Mutating a minibinder against a Bacteroidota adhesin domain

The target is an adhesin domain-containing protein from Bacteroidota, possibly a single domain of it.

Target sequence: MNILQIKSGKIEIRKDNGSLVRTIGNGDAVSADFNSDQSLVAITTVKGKVEIRKENGSLVRTIGNGDATNARWHGSDIAITTTKGKTELRKENDSLIRTL

The binder is a helical miniprotein of 80 residues.

Starting design: SEDFREPRPMREFAELFARVAPEQFRSRSRSERAAWLRGLFRNYVANLRAQGEASPELRNEEVTDEAIERLMRLVRRLAQ

Computed backbone of the complex, before any changes:
Amino acid sequence: MNILQIKSGKIEIRKDNGSLVRTIGNGDAVSADFNSDQSLVAITTVKGKVEIRKENGSLVRTIGNGDATNARWHGSDIAITTTKGKTELRKENDSLIRTL
Amino acid sequence: SEDFREPRPMREFAELFARVAPEQFRSRSRSERAAWLRGLFRNYVANLRAQGEASPELRNEEVTDEAIERLMRLVRRLAQ
């Protein structure tokens, strides 16, 4: 299985021996999280966006309301923390399930 | 400058923020900046911990009001 490391906003996908597989994103990441099979990455950017990308770097969708400070997978859904301290649980297609 | 005595995570985050979102920083009120930086910096620190960083600065870092004030001053200076 691969690991994610963020260096200066760049998201590096590396093998566990340290070899770089690829760099993804636009150099603006605060955090990144693999889903369970590592096919998708949820990325929180400095500007508050949540990007869902394939592991090859292709953008699938940007989700949320642009006010995100964190995003992590919860099963096949995404839990987004906002600047107001609320957590939005959203489907991958950006449909809001609930605000916690 | 000795100003880089701030913990490495804070310095690196401030550099990233100032590079990517300087206009968004300037366009928000002070309280909105503080809330925004607090949430993002807390996440940044948590992500470094999840990546296995074990430095003393990071292990017990608490994102206090004073830390956020220092972060805001640093971002403002870097975004000039």

The site spans several target strands, including Q5, I6, V30, S31, T69 and N70, and neighboring loops, including S8, G9, G27, D28, V46 and K47. Binder helices 1 and 3 make most of the starting contacts. Each step mutates the best binder so far, called the incumbent, and target residues are labeled as such. All structures and outcomes here are model predictions, not measurements.

Step 1. F13H replaces a helix 1 phenylalanine that grazes target V30. In this variant, the binder's predicted hold on the target is much weaker, and the mutation is dropped. The model cannot place the binder with confidence. So slight a contact hardly explains this, but the nonpolar ring may also support the binder's own fold.

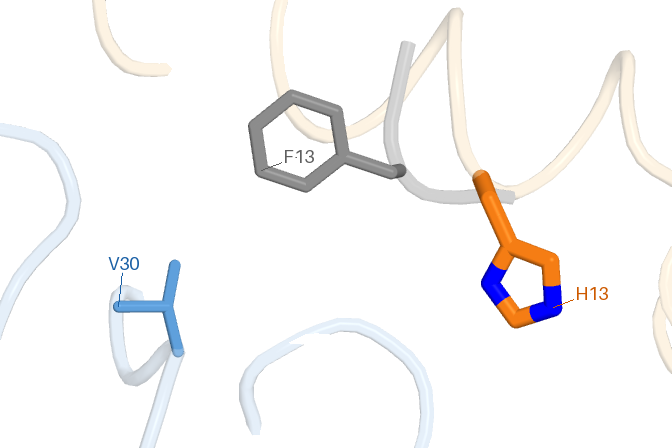
F13H near target V30, with the old side chain gray, the new one orange and target residues blue. These views use one predicted model apiece and draw its polar contacts as dashes; a bond that most other predictions lack is treated as absent in the text.

Step 2. N47R+Q51F changes helix 3, where N47 rests on target S31, and Q51 lies against target Q5 and hydrogen-bonds to the target I6 backbone. Once the pair is introduced, the modelled interaction weakens sharply, so the starting design stays. R47 reaches target I6, and F51 meets target L4 and Q5. Phenylalanine cannot supply the backbone hydrogen bond, a plausible cost, though either mutation could be responsible.

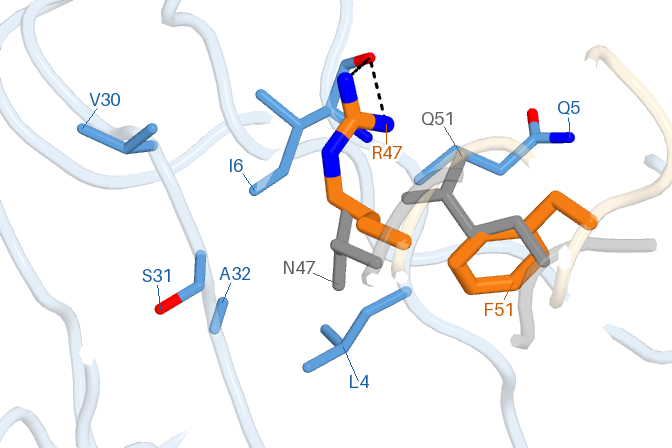
N47R+Q51F beside target L4, Q5, I6 and S31.

Step 3. S31R+N47Q alters binder S31, which has no stable target contact, and N47, which touches target S31. With both in place, predicted binding rises, and this becomes the incumbent. R31 stays out of the interface. Q47 contacts target I6 and S31 and hydrogen-bonds to the target A32 backbone, while Q51 adds packing against target I6. Glutamine's extra reach is a likely explanation, but the two mutations are not tested separately.

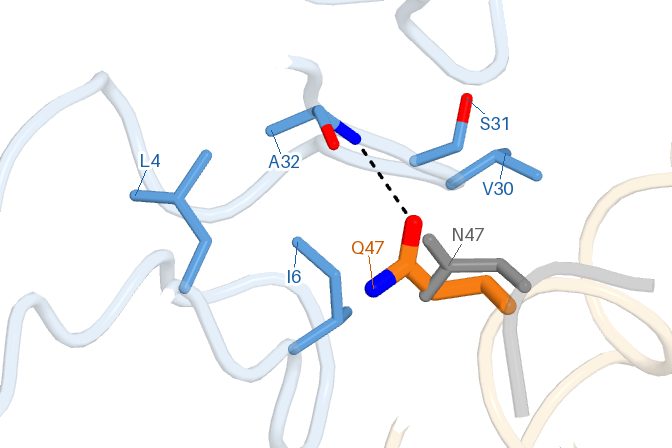
N47Q beside target I6, S31 and A32.

Step 4. L40H+N43L changes the middle of helix 3. L40 nestles against target V46 and T69. N43 contacts target V30 and hydrogen-bonds to target S31, N70 and the T69 backbone. Against the incumbent, the pair greatly lowers predicted affinity and is discarded. No reliable pose emerges. Putting a polar ring on a nonpolar patch and removing a well-connected amide could each do harm.

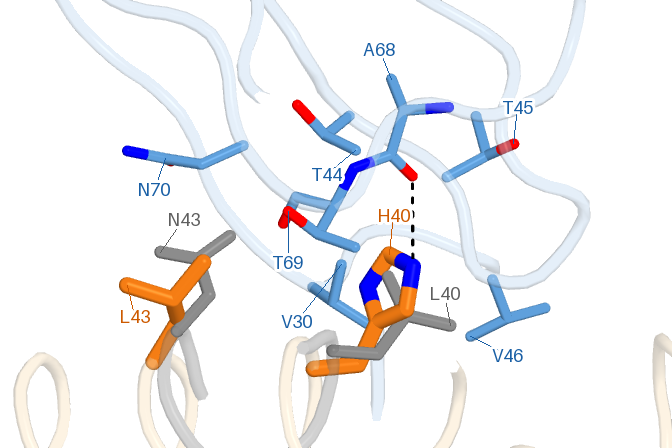
L40H+N43L among target V30, V46, T69 and N70.

Step 5. Q47E swaps an amide for an acid at the residue that touches target I6 and S31 and bonds to the target A32 backbone. The binding outlook is likely negative, and Q47 stays. E47 keeps the packing but loses the hydrogen bond. A carboxylate has no hydrogen to offer a backbone carbonyl, which suggests that glutamine serves as a donor here.

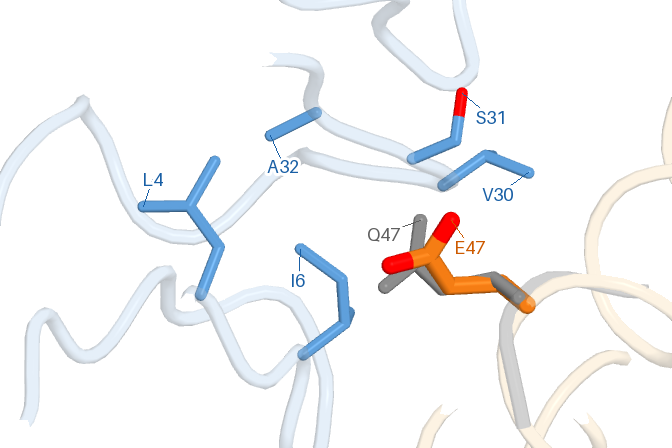
Q47E beside target I6, S31 and A32.

Step 6. V20R+Q51V replaces V20, which sits against target D28, V46 and K47, and Q51, which engages target Q5 and I6. This binder should bind far less avidly than the incumbent and is set aside. R20 gains a hydrogen bond to the target N26 backbone but leaves target K47. V51 retains only target Q5, and N43 loses target V30 and S31. Crowding at position 20 or the missing bond to target I6 may be the cause.

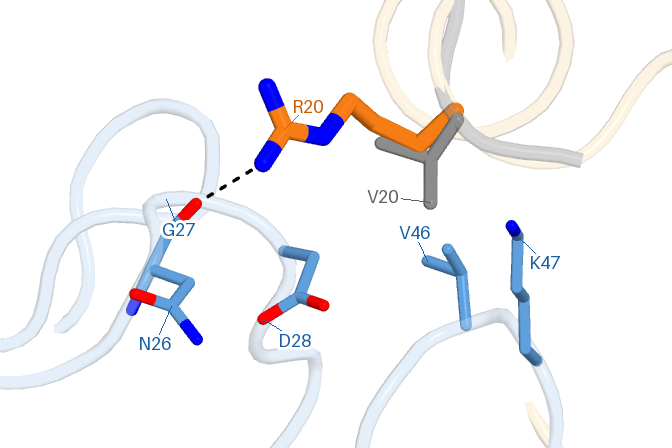
V20R near target N26, D28, V46 and K47.

Step 7. Q24M+Q51R changes Q24, on helix 2 against target K47, along with Q51 and its bond to the target I6 backbone. The variant's computed hold on the target is much weaker, so neither is kept. M24 only brushes target V46, and R51 only brushes target L4 and Q5. Binder E23 gains a salt bridge to target K47, but N43 and Y44 leave target V30. The longer side chains seem to fit poorly, although their effects cannot be separated.

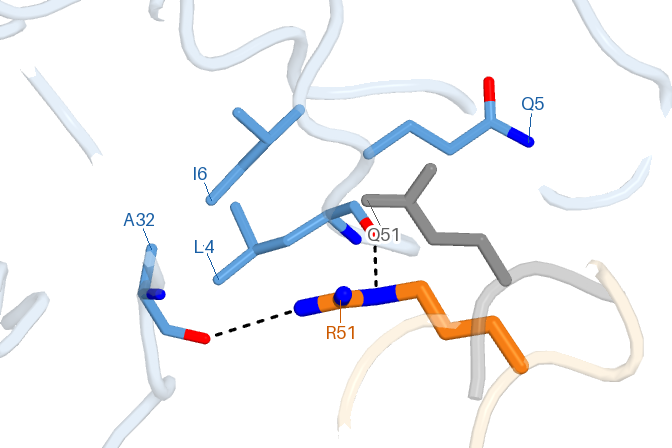
Q51R near target L4, Q5 and I6.

Step 8. Q24E+L40Y replaces Q24, beside target K47, and L40, on target V46 and T69. Once they are introduced, the predicted interaction weakens greatly, and the incumbent stands. E24 forms a salt bridge with target K47, and Y40 hydrogen-bonds to the backbone of target V46, G48 and A68. However, W36 leaves target T83 and N43 leaves target V30 and S31. The bulky tyrosine may push helix 3 out of position despite its new bonds.

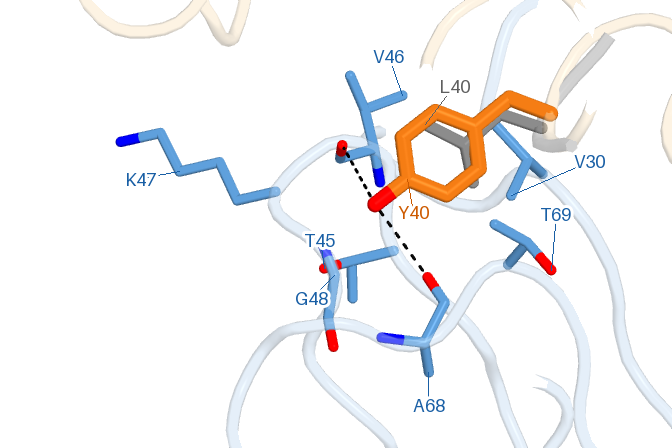
L40Y among target V46, G48, A68 and T69.

Step 9. L16W+V20H enlarges two helix 1 residues: L16, on target G9 and V46, and V20, on target D28, V46 and K47. With these in place, modelled binding falls steeply, and both are rejected. W16 spreads onto target D28, A29 and V30 and bonds to the target G27 backbone. H20 keeps only target V46, and Y44 loses target V30. Together the rings may be too large for this space.

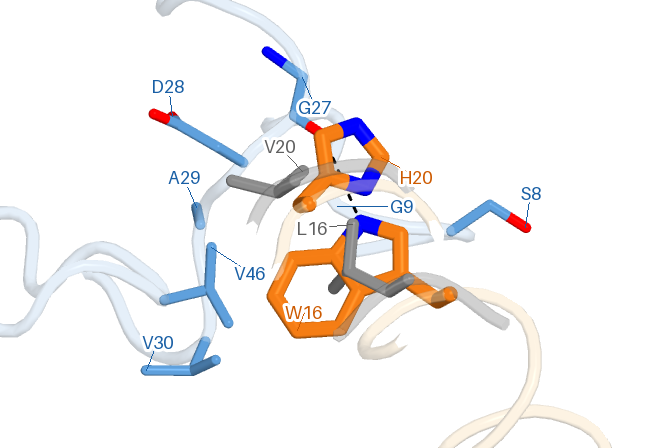
L16W+V20H near target G9, G27, D28, V30 and V46.

Step 10. G39F+Y44K changes G39, which skims target T69, and Y44, which covers target V30. Relative to the incumbent, the pair sharply lowers expected affinity and is not retained. The binder's placement becomes uncertain. A ring may not fit where glycine sat, and lysine is probably a poor cover for valine.

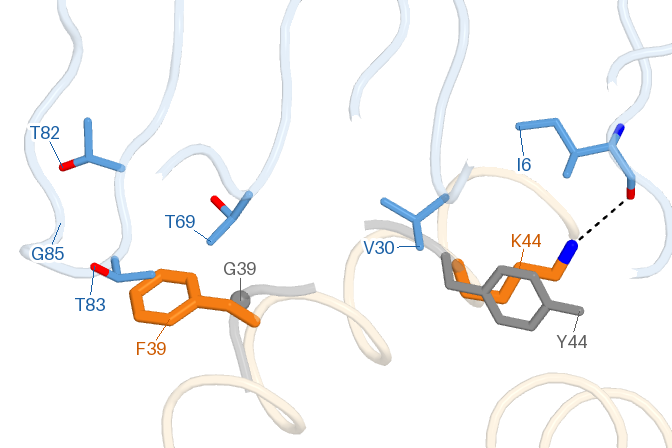
G39F+Y44K near target V30 and T69.

Step 11. R19N shortens a helix 1 residue that hydrogen-bonds to the target G27 backbone. The outlook for binding is likely negative, so R19 remains. N19 makes no lasting target contact, presumably because asparagine cannot span the gap to the loop.

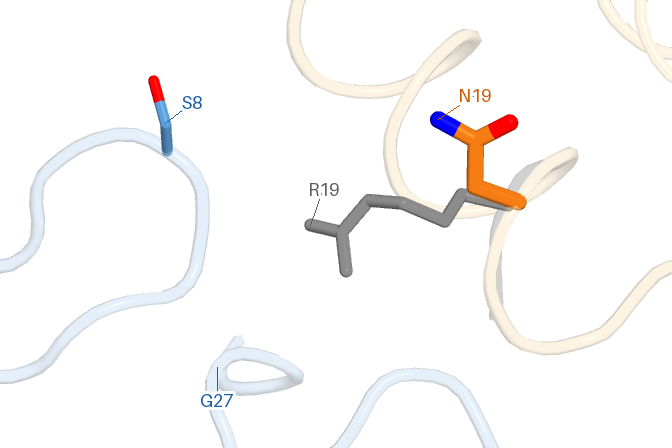
R19N near target S8 and G27.

Step 12. F13W+F17K replaces F13, lightly touching target V30, and F17, lying against target V46. This binder should bind much less avidly than the incumbent, which stays. The model finds no convincing arrangement of the complex. Extra bulk at 13 or a charge at 17 could disturb the nonpolar face of helix 1.

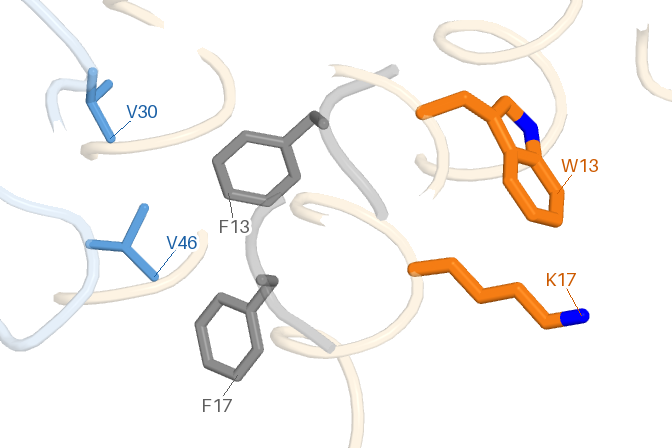
F13W+F17K near target V30 and V46, with the variant laid onto the earlier design's pose.

Step 13. F17Y adds a hydroxyl to the ring that meets target V46. In this variant, the predicted hold on the target is stronger, and it becomes the incumbent. Y17 still touches target V46 and makes no new bond to the target. Binder A21 now meets target K47 and W36 meets target D67, while Q51 loses its packing on target I6. A small adjustment of the pose may be responsible, as the ring's own contacts do not explain the gain.

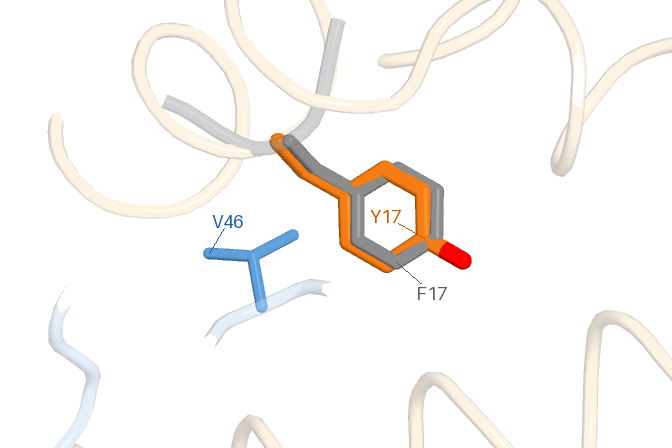
F17Y beside target V46.

Step 14. V20A+A54D trims V20, which touches target D28, V46 and K47, and changes A54, a loop residue with no regular target contact. Once the pair is introduced, the computed interaction persists about unaltered, and the incumbent is kept. A20 touches only target V46, and D54 stays clear. L16 picks up target D28 and L40 picks up target V30, perhaps compensating. N43 loses target V30 and S31 here too, so that loss alone is unlikely to explain the earlier declines.

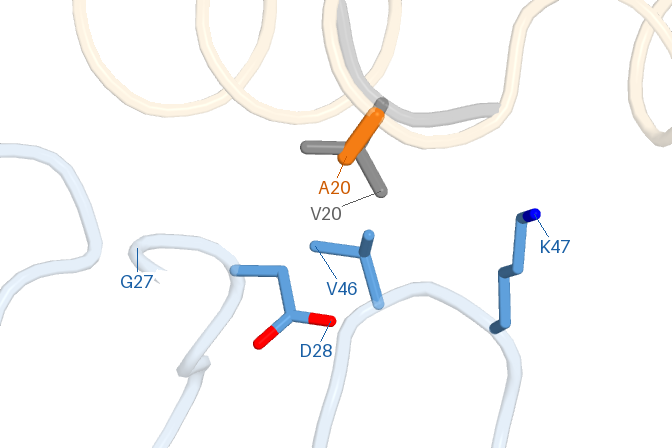
V20A near target D28, V46 and K47.

Step 15. Q24V puts a short, branched side chain in place of the glutamine against target K47. With it in place, predicted binding falls, and Q24 is retained. V24 still touches target K47, and binder E23 gains a salt bridge to that lysine. The contacts do not account for the decline, though valine may suit helix 2 less well.

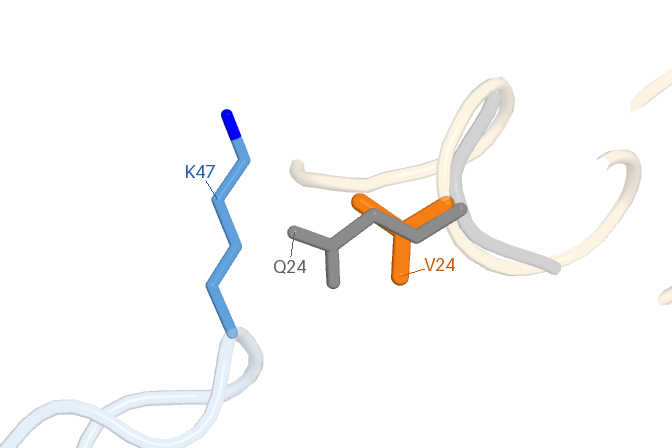
Q24V beside target K47.

Step 16. A21I enlarges a loop alanine that touches target K47. Compared with the incumbent, it greatly lowers modelled affinity and is dropped. Although larger, I21 has no consistent target contact. The turn after helix 1 may lack room for a branched side chain.

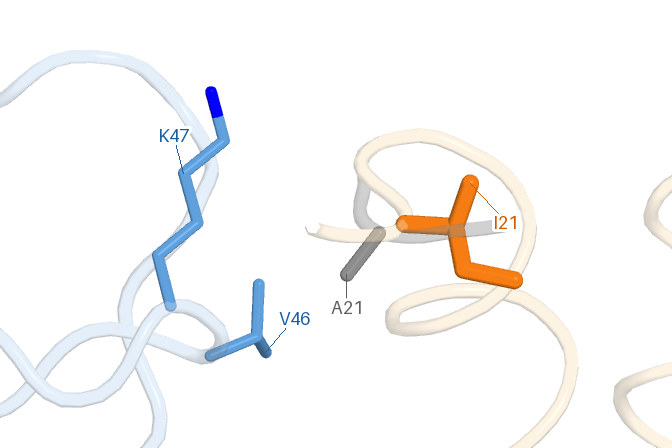
A21I near target V46 and K47.

Step 17. L40K puts a charge where leucine rests on target V46 and T69. The binding outlook is likely strongly negative, and L40 stays. No pose is predicted with confidence. Burying lysine is probably costly, and with the histidine and tyrosine variants this suggests a need for a nonpolar side chain of moderate size.

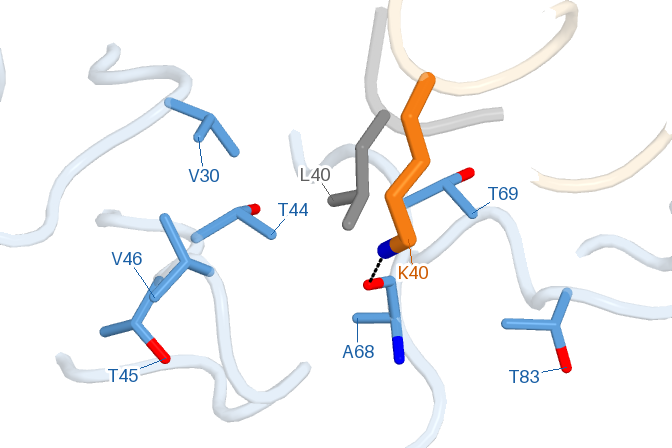
L40K among target V30, V46 and T69.

Step 18. W36H+Y44E replaces W36, spread across target K47, G48, D67 and T83, and Y44, on target V30. This binder should bind far less avidly than the incumbent and is discarded. Its position on the target is unresolved. Histidine covers less surface than tryptophan, and glutamate puts a charge beside valine, so either could contribute.

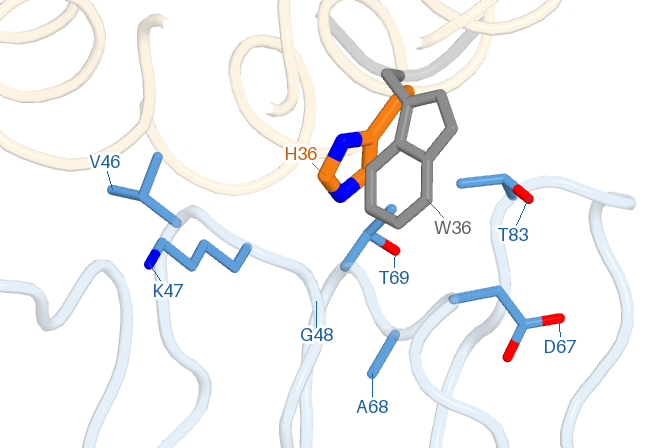
W36H+Y44E, with target K47, G48, D67 and T83 drawn.

The best design is the incumbent from step 13, carrying F17Y+S31R+N47Q. It is predicted to bind far better than the start, with a confidently modelled interface.

Final design: SEDFREPRPMREFAELYARVAPEQFRSRSRRERAAWLRGLFRNYVAQLRAQGEASPELRNEEVTDEAIERLMRLVRRLAQ

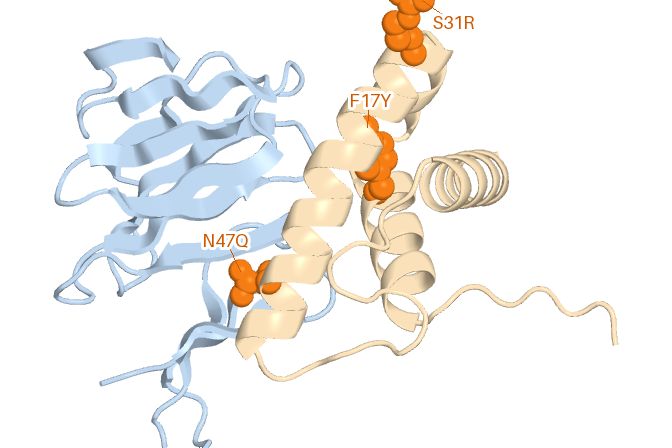
The final complex, with the target pale blue, the binder pale orange and the side chains changed from the start shown as orange spheres.

The predictions favor a nonpolar center over target V30 and V46, formed by binder F13, L16, Y17, V20, L40 and Y44, with W36 alongside. Single mutations support leucine over lysine at 40, phenylalanine over histidine at 13, and tyrosine over phenylalanine at 17. Position 20 appears to tolerate a smaller residue.

Around that center, they favor polar side chains that reach the target's backbone: R19 to target S8 and G27, N43 to target T69, Q47 to target A32 and Q51 to target I6. N43 also bonds to target S31 and N70. Beside target K47, a small residue at 21 and glutamine at 24 are preferred. The case for L16, W36, N43, Y44 and Q51 is less direct, since each changes only in pairs.

The predictions disfavor charge or extra bulk in the center, a shorter side chain at 19 and an acid at 47. Added contacts are not enough, as every variant that gains a salt bridge to target K47 is predicted to bind worse.